Substitutions in a nanobody designed against a Eubacteriales transposase

The nanobody covers a mostly helical surface of its target, where exposed aromatic and aliphatic side chains lie among charged residues and beside a polar loop. The target is a Eubacteriales protein annotated as "transposase and inactivated derivatives", and the sequence may represent one domain of it.

Target sequence: MHDYNTILGVIELRLSKVSYDSVQKRYRIGRSGIALIMNRYKDSGLSLDDLRQMPASKVVDLIYPKENLRHKDIPLPDFEKIHEQMIQMGKHADLSFLWIDYKKEHPNGYQLAQFYKLYRDFMVDTYGTSKTSMPVERIPGEKMYIDWL

Starting nanobody: QVQLQESGGGLVQPGSSLRLSCAASGFTDDEYSMHWVRQAPGKGPEWVSIIIVSRGLKNYATSVKGRFSISRDNPSKTLYLQMNSLRPEDSAVYYCARPDRGNYDGDLWGILPKRGQGTQVTVSS

Computed backbone of the complex, before any changes:
């Protein structure tokens, strides 16, 4: 299984007619791995630009759907809303508070460690970092503060 | 500055009960969740329980649900874990732990980095 950057890189190079051998060397991926990616991409009916605008986890799911079978059986948290709530909580943010709300609504939902892992995956997929940015709520004329961890 | 100290562990027979305590100092409020985490020799950490005092909410790992009970004495701010019907697989060092601000990376110790030195629970069979 290959990551988001390898998937997009392989698709881009193959659409540009770069040989399988060159793609294998550049991304350290086997010929069968390239063929799988290209077949799943073609079957999707989506363009490369469509894939670039999708969350990275959705692109990976498109190519390697067995990795997301667990999500069909367990309710996926609304991580966009959770992220907004983490920002609103600011320096007092505690993701476990949001996890317990999720568990109240979905008693058979993800346990704590898996919930945190999925939130980190969402942050990487959406913002390119596993660390939380904590900007100050913007008010007209107020300077924005961004804190990188 | 947060300081946590676990106590109440010991060597017991299967089926016994123990109550672990966690003394906390340096807390200014109840803004953080408090957790119990255990770690057996040669194994990774295992999450056990959570309490969110400000909301009166609790939850447990499936392996301990129905046997363990988390609570907090509000005046002293002492955290407790009542462990009933102990089994050999419950043998571990038990830690009280909490999250740190903005830190979501790593394994369970990465997400709950504030903890004490732990208290040993050994259930012999």
């Amino acid at each position: 299984m290959h990551d988001y950057n390898t998937i997009l890189g392989v698709i881009e190079l193959r659409l540009s007619k770069v040989s399988y051998d060159s793609v294998q060397k550049r991304y350290r991926i086997g010929r069968s791995g390239i063929a799988l990616i290209m077949n799943r991409y073609k079957d999707s009916g989506l363009s490369l630009d469509d894939l670039r605008q999708m969350p990275a986890s959705k692109v990976v799911d498109l190519i390697y759907p067995k990795e997301n079978l667990r999500h069909k059986d367990i309710p996926l948290p609304d991580f966009e809303k959770i992220h907004e709530q983490m920002i609103q909580m600011g320096k007092h943010a505690d993701l476990s508070f949001l996890w317990i709300d999720y568990k109240k609504e979905h008693p058979n939902g993800y346990q704590l460690a898996q919930f945190y892992k999925l939130y980190r995956d969402f942050m990487v997929d959406t913002y390119g970092t596993s660390k939380t940015s904590m900007p100050v709520e913007r008010i007209p004329g107020e300077k924005m503060y961004i804190d990188w961890l | 500055q947060v300081q946590l100290q676990e106590s109440g562990g010991g060597l017991v027979q299967p089926g016994s009960s123990l109550r672990l305590s966690c003394a906390a100092s340096g807390f200014t409020d109840d803004e953080y969740s408090m957790h119990w985490v255990r770690q057996a020799p040669g194994k990774g950490p295992e999450w056990v329980s959570i309490i969110i005092v400000s909301r009166g909410l609790k939850n447990y790992a499936t392996s301990v649900k129905g046997r363990f009970s988390i609570s907090r004495d509000n005046p002293s701010k002492t955290l407790y874990l009542q462990m009933n019907s102990l089994r050999p697989e419950d043998s571990a060092v038990y830690y009280c732990a909490r999250p740190d601000r903005g830190n979501y990376d790593g394994d369970l110790w990465g997400i709950l980095p504030k903890r004490g030195q732990g208290t040993q629970v050994t259930v012999s069979s």

All structures and changes in binding described here come from computation, not experiment. Residues are numbered sequentially along each chain, not by an antibody scheme. Every substitution is in the nanobody, and each design is built on and compared with the best so far, called the working design.

(1) Phenylalanine is put in place of Ile52, a CDR2 residue that rests against target Phe97 and Ile100. Predicted binding is reduced. No reliable bound arrangement emerges, but the ring may be too bulky for the space that isoleucine fills.

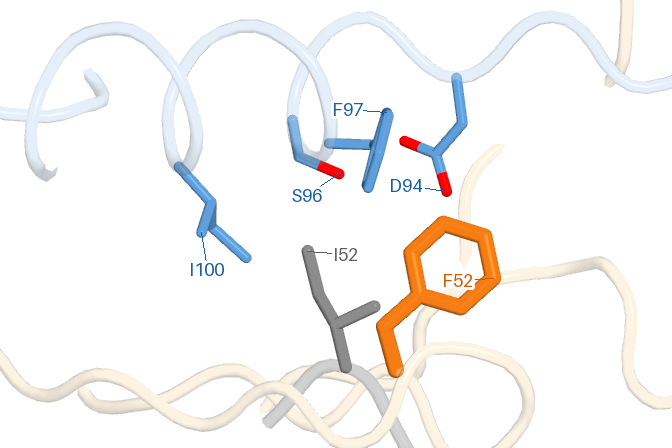
Phenylalanine (orange) in place of Ile52 (gray), with target Asp94, Ser96, Phe97 and Ile100 in blue. These views use one predicted model apiece and draw its polar contacts as dashes; the discussion ignores those that don't recur across predictions.

(2) This design has leucine in place of Pro99 in CDR3, which grazes target Asp94. Predicted affinity decreases. The complex is too uncertain to interpret, although the rigid proline may help to shape the base of the loop.

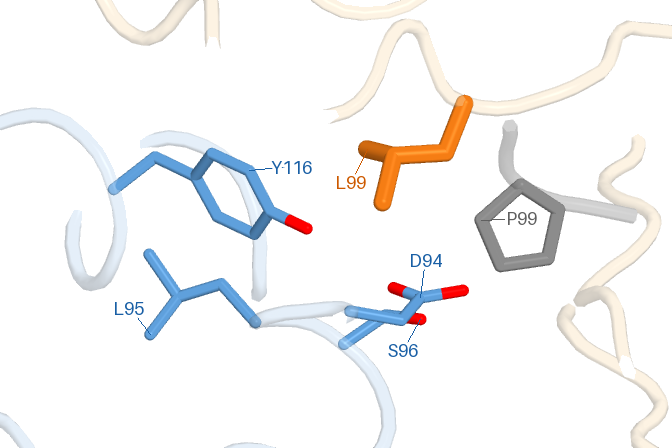
Leucine in place of Pro99, with target Asp94, Leu95, Ser96 and Tyr116.

(3) CDR3 receives proline in place of Arg101 and aspartate in place of Gly106. Arg101 lies against target Lys91 and hydrogen-bonds to its backbone, while the Gly106 backbone bonds to target Arg120. Predicted binding is improved, and both substitutions enter the working design. Pro101 meets target His92, and Asp106 forms a salt bridge with Arg120. Nanobody Glu31 loses its hydrogen bond to His92, and nanobody Tyr104 its packing against Arg120. The charge pair or a stiffer loop could outweigh these losses, but their contributions cannot be separated.

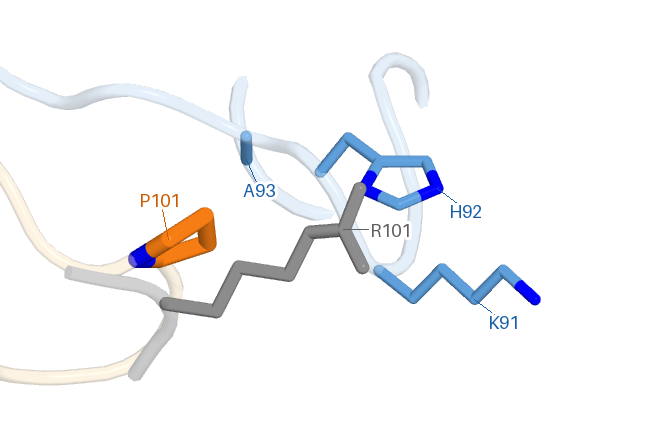
Proline in place of Arg101, with target Lys91, His92 and Ala93 and the earlier nanobody superimposed.

(4) Aspartate is tried in place of Glu31 in CDR1, which now only brushes target His92, Asp94 and Phe97. Predicted binding is reduced. Asp31 keeps faint contact with Asp94 and Phe97 but no longer reaches His92, so length may matter, though such light contacts are weak evidence.

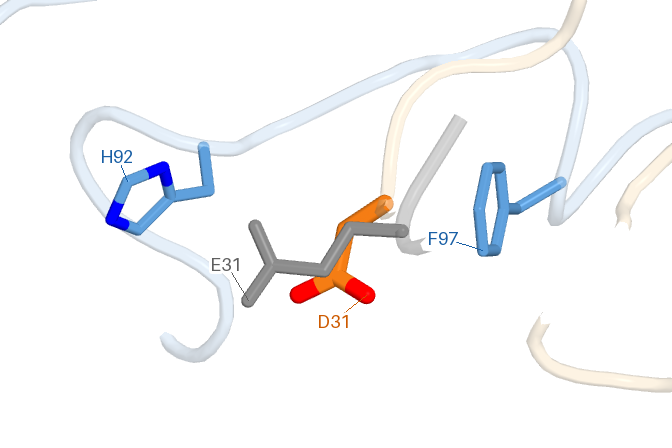
Aspartate in place of Glu31, with target His92 and Phe97.

(5) Tyrosine stands in place of Arg55, a CDR2 residue that lies against target Phe97 and forms a salt bridge with target Asp101. Predicted affinity decreases sharply. The nanobody cannot be placed with confidence, and a likely cause is that neutral tyrosine cannot supply the charge pairing.

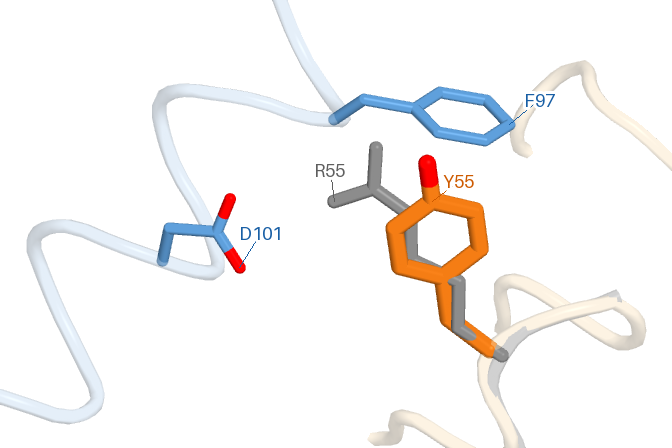
Tyrosine in place of Arg55, overlaid on the earlier pose with target Phe97 and Asp101.

(6) Alanine is put in place of Leu57 in CDR2, which packs against target Ile100 and Lys104. Predicted affinity increases, and Ala57 is carried forward. It touches both residues only lightly, and the new contacts appear in CDR3. There, Gly102 gains a backbone-to-backbone hydrogen bond with target Ala93, and Tyr104 trades target Leu95 for target Arg120 and Met123. The smaller side chain may let the nanobody settle differently across the surface.

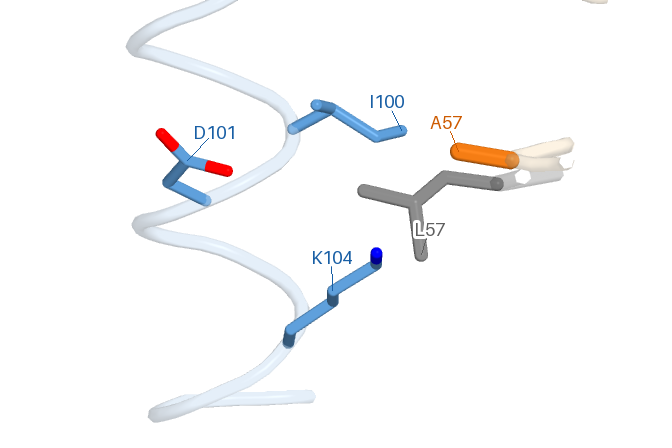
Alanine in place of Leu57, with target Ile100, Asp101 and Lys104.

(7) The design carries phenylalanine in place of nanobody Leu112, a CDR3 residue without persistent target contact. Predicted binding is improved, making this the working design. The ring just reaches the target's own Leu112. Nanobody Tyr60 gains a hydrogen bond from its backbone to target Gln111, while nanobody Ile50 loses its packing against target Trp99. With so little direct contact, the benefit may come through the positioning of CDR3.

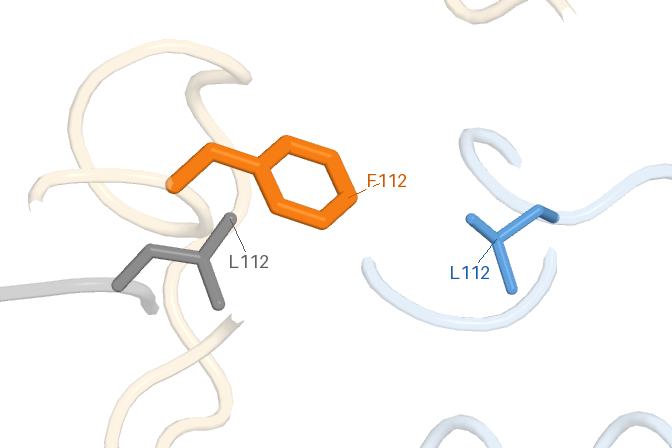
Phenylalanine in place of nanobody Leu112, with target Leu112.

(8) Tryptophan is introduced in place of Asp105 in CDR3, which makes marginal contact with target Tyr116. Predicted binding is greatly reduced. The indole packs against target Leu95, Tyr116 and Tyr119, so the contacts alone do not explain the result. Its bulk, or the lost charge, may disturb the loop.

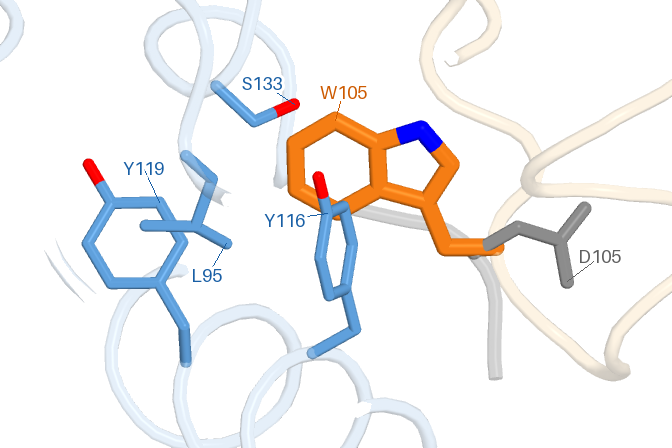
Tryptophan in place of Asp105, with target Leu95, Tyr116 and Tyr119 and the earlier nanobody superimposed.

(9) Tyrosine in place of Ile50 in CDR2 is combined with glycine in place of Asn103 in CDR3. Ile50 sits against target Ser96 and Ile100, and Asn103 skims target Met86, Leu95 and Tyr116. Predicted affinity decreases steeply, and the model gives no dependable complex. Crowding by tyrosine, added flexibility from glycine, or both could be responsible.

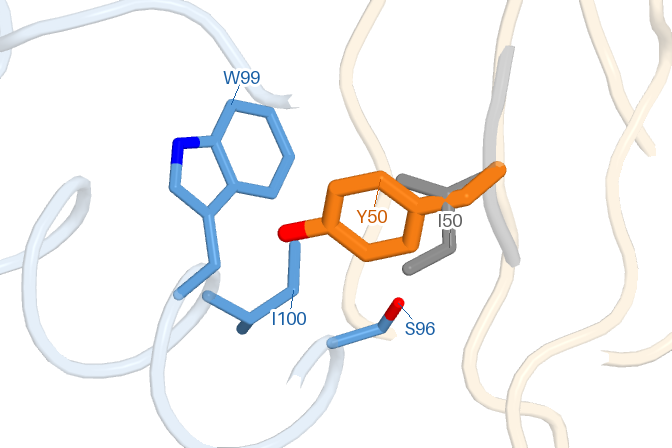
Tyrosine in place of Ile50, overlaid on the earlier pose with target Ser96, Trp99 and Ile100.

(10) CDR3 takes phenylalanine in place of Tyr104 and valine in place of Ile111. Tyr104 contacts target Tyr119, Arg120 and Met123, and Ile111 contacts target Tyr116. Predicted binding is essentially unchanged, and neither substitution is kept. Both residues retain their partners, and Phe104 adds target Thr129, Lys131 through Met134, and Trp148, with a backbone-to-backbone hydrogen bond to Thr132. The preserved packing may explain the tolerance, while the wider footprint brings no evident net gain.

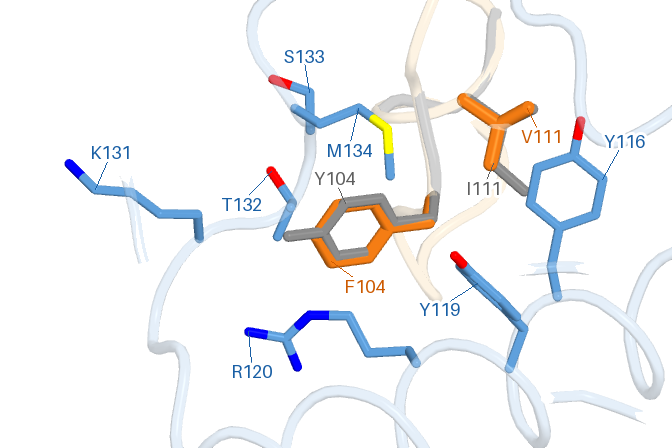
Phenylalanine in place of Tyr104 and valine in place of Ile111, with target Tyr116, Tyr119, Arg120 and Lys131 through Met134.

(11) Arginine is put in place of Ser33 in CDR1, which hydrogen-bonds to target Asp94 through both backbone and side chain and lies against target Phe97. There is a large decrease in predicted affinity. No trustworthy bound structure results. Although its charge complements Asp94, arginine is probably too long for this close approach.

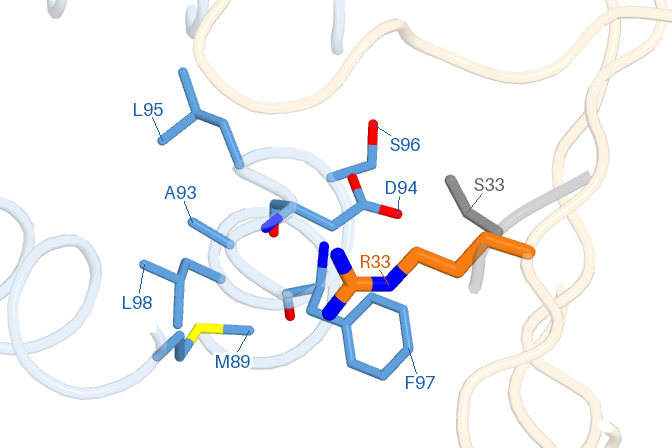
Arginine in place of Ser33, overlaid on the earlier pose with target Met89 and Ala93 through Leu98.

(12) This design has threonine in place of Ile111, the CDR3 residue resting on target Tyr116. Predicted binding is reduced. Threonine still meets the ring, and nanobody Ser33 gains a hydrogen bond to target Ser96. Since valine is tolerated alongside Phe104 in design 10, threonine's polarity is a likelier cause than its size.

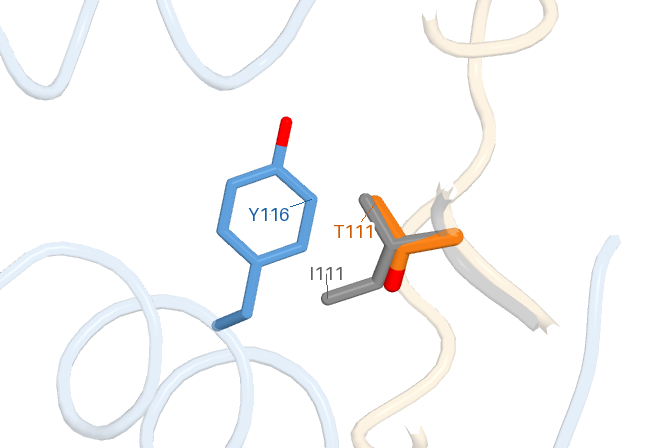
Threonine in place of Ile111, with target Tyr116 and the earlier nanobody superimposed.

(13) Threonine in place of Glu31 accompanies phenylalanine in place of Ile52. Glu31 lightly touches target His92 and Phe97, and Ile52 packs against target Phe97 and Ile100. Predicted affinity decreases markedly, and the binding geometry is uncertain. The result fits the crowding suspected in design 1, although the loss of Glu31 may also contribute.

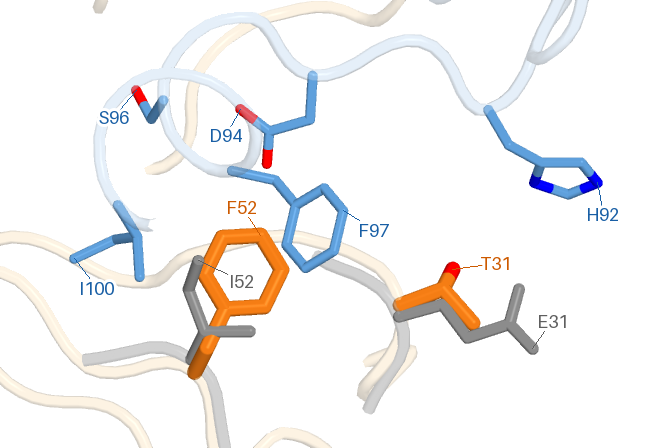
Phenylalanine in place of Ile52 and threonine in place of Glu31, with target His92, Asp94, Phe97 and Ile100.

(14) Valine is tried in place of Ser54 in CDR2, which grazes target Phe97. Predicted affinity stays about the same, and serine is retained. Valine makes no lasting target contact, suggesting that this position contributes little to the interface.

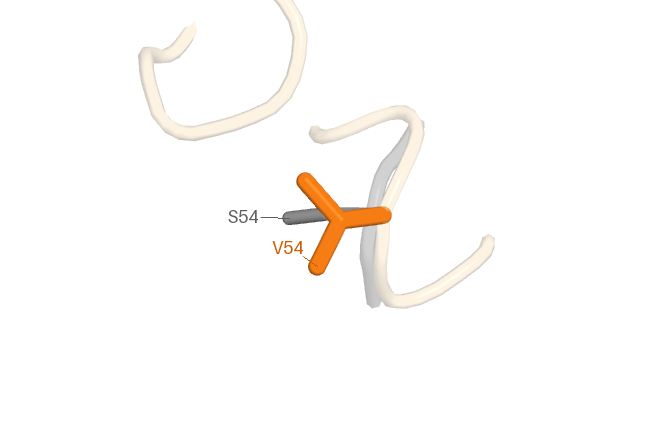
Valine in place of Ser54, with the earlier nanobody superimposed and no target residue close enough to draw.

(15) Tyrosine stands in place of Phe112 in CDR3, which is in slight contact with target Leu112. Predicted binding is practically unchanged, so the working design keeps phenylalanine. Tyrosine makes the same light contact, nanobody Ser33 gains a hydrogen bond to target Ser96, and nanobody Tyr104 reaches target Thr129. Either aromatic ring appears to serve.

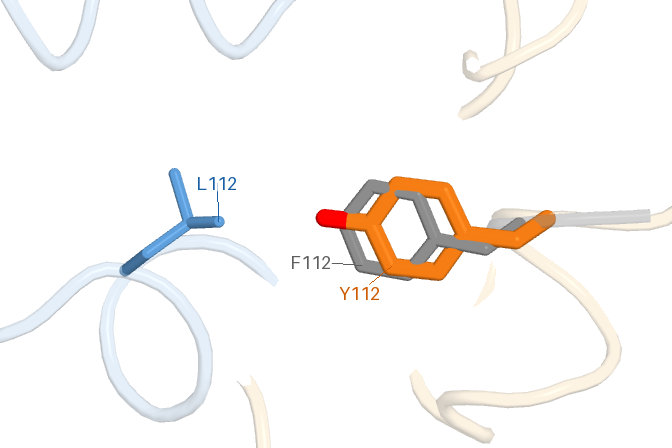
Tyrosine in place of nanobody Phe112, with target Leu112.

(16) Arginine in place of Ser33 is paired with leucine in place of Asn103. Ser33 bonds to target Asp94 and adjoins target Phe97, while Asn103 brushes target Met86, Leu95 and Tyr116. Predicted binding is strongly reduced, with no well-defined complex. Arg33 alone has a similar effect in design 11 and may suffice here, leaving the effect of leucine unknown.

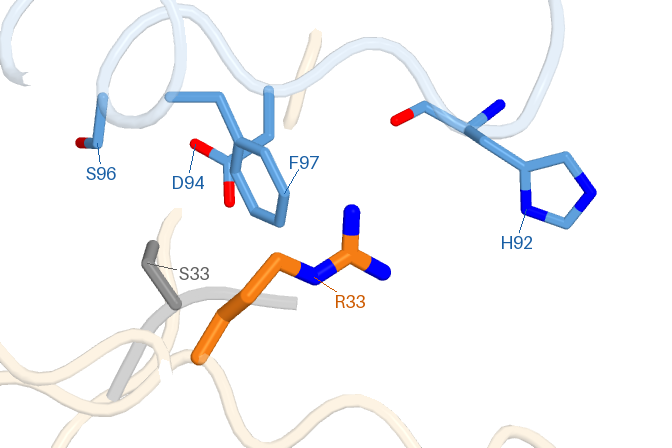
Arginine in place of Ser33, overlaid on the earlier pose with target His92, Asp94, Ser96 and Phe97.

Design 7 is the best overall, carrying Ala57, Pro101, Asp106 and Phe112. Its predicted binding is greatly improved over the starting nanobody, and its interface is modelled with moderate confidence.

Final nanobody: QVQLQESGGGLVQPGSSLRLSCAASGFTDDEYSMHWVRQAPGKGPEWVSIIIVSRGAKNYATSVKGRFSISRDNPSKTLYLQMNSLRPEDSAVYYCARPDPGNYDDDLWGIFPKRGQGTQVTVSS

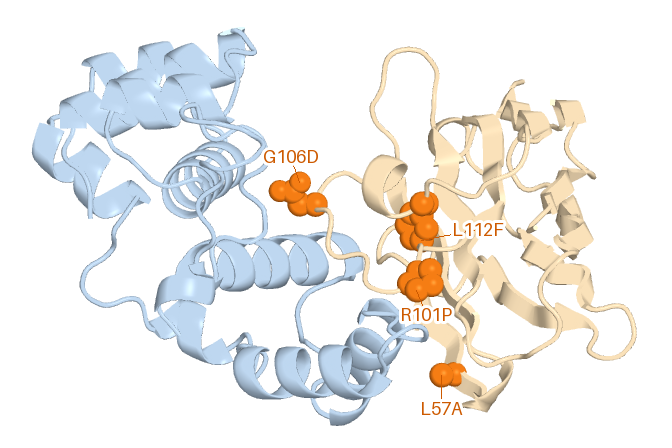
The whole final complex, with the target pale blue, the nanobody pale orange and side chains that differ from the start as orange spheres.

Along the target stretch from Asp94 to Asp101, the predictions favor a close fit. They prefer a small hydrogen-bonding residue at nanobody position 33 facing Asp94, a branched aliphatic residue at 52 against Phe97 and Ile100, and a positive charge at 55 for Asp101. Alanine is preferred to leucine at 57. Nanobody Trp47 and Asn59 cover target Trp99 and are never varied, and nanobody Ile50, against target Ser96 and Ile100, is not tested alone.

On the target helix bearing Tyr116 to Met123, the predictions favor a nonpolar residue at nanobody position 111 against Tyr116, and accommodate either tested aromatic at 104 against Tyr119, Arg120 and Met123. Also favored in CDR3 are an aromatic ring at 112 and, as a pair, Pro101 with Asp106. In the final model, Asp106 lies against target Lys117 and Arg120.

The predictions disfavor bulky replacements at nanobody positions 33, 52 and 105, tyrosine at 55, threonine at 111, leucine at 99 and aspartate at 31. A larger contact surface does not by itself improve predicted binding to this target.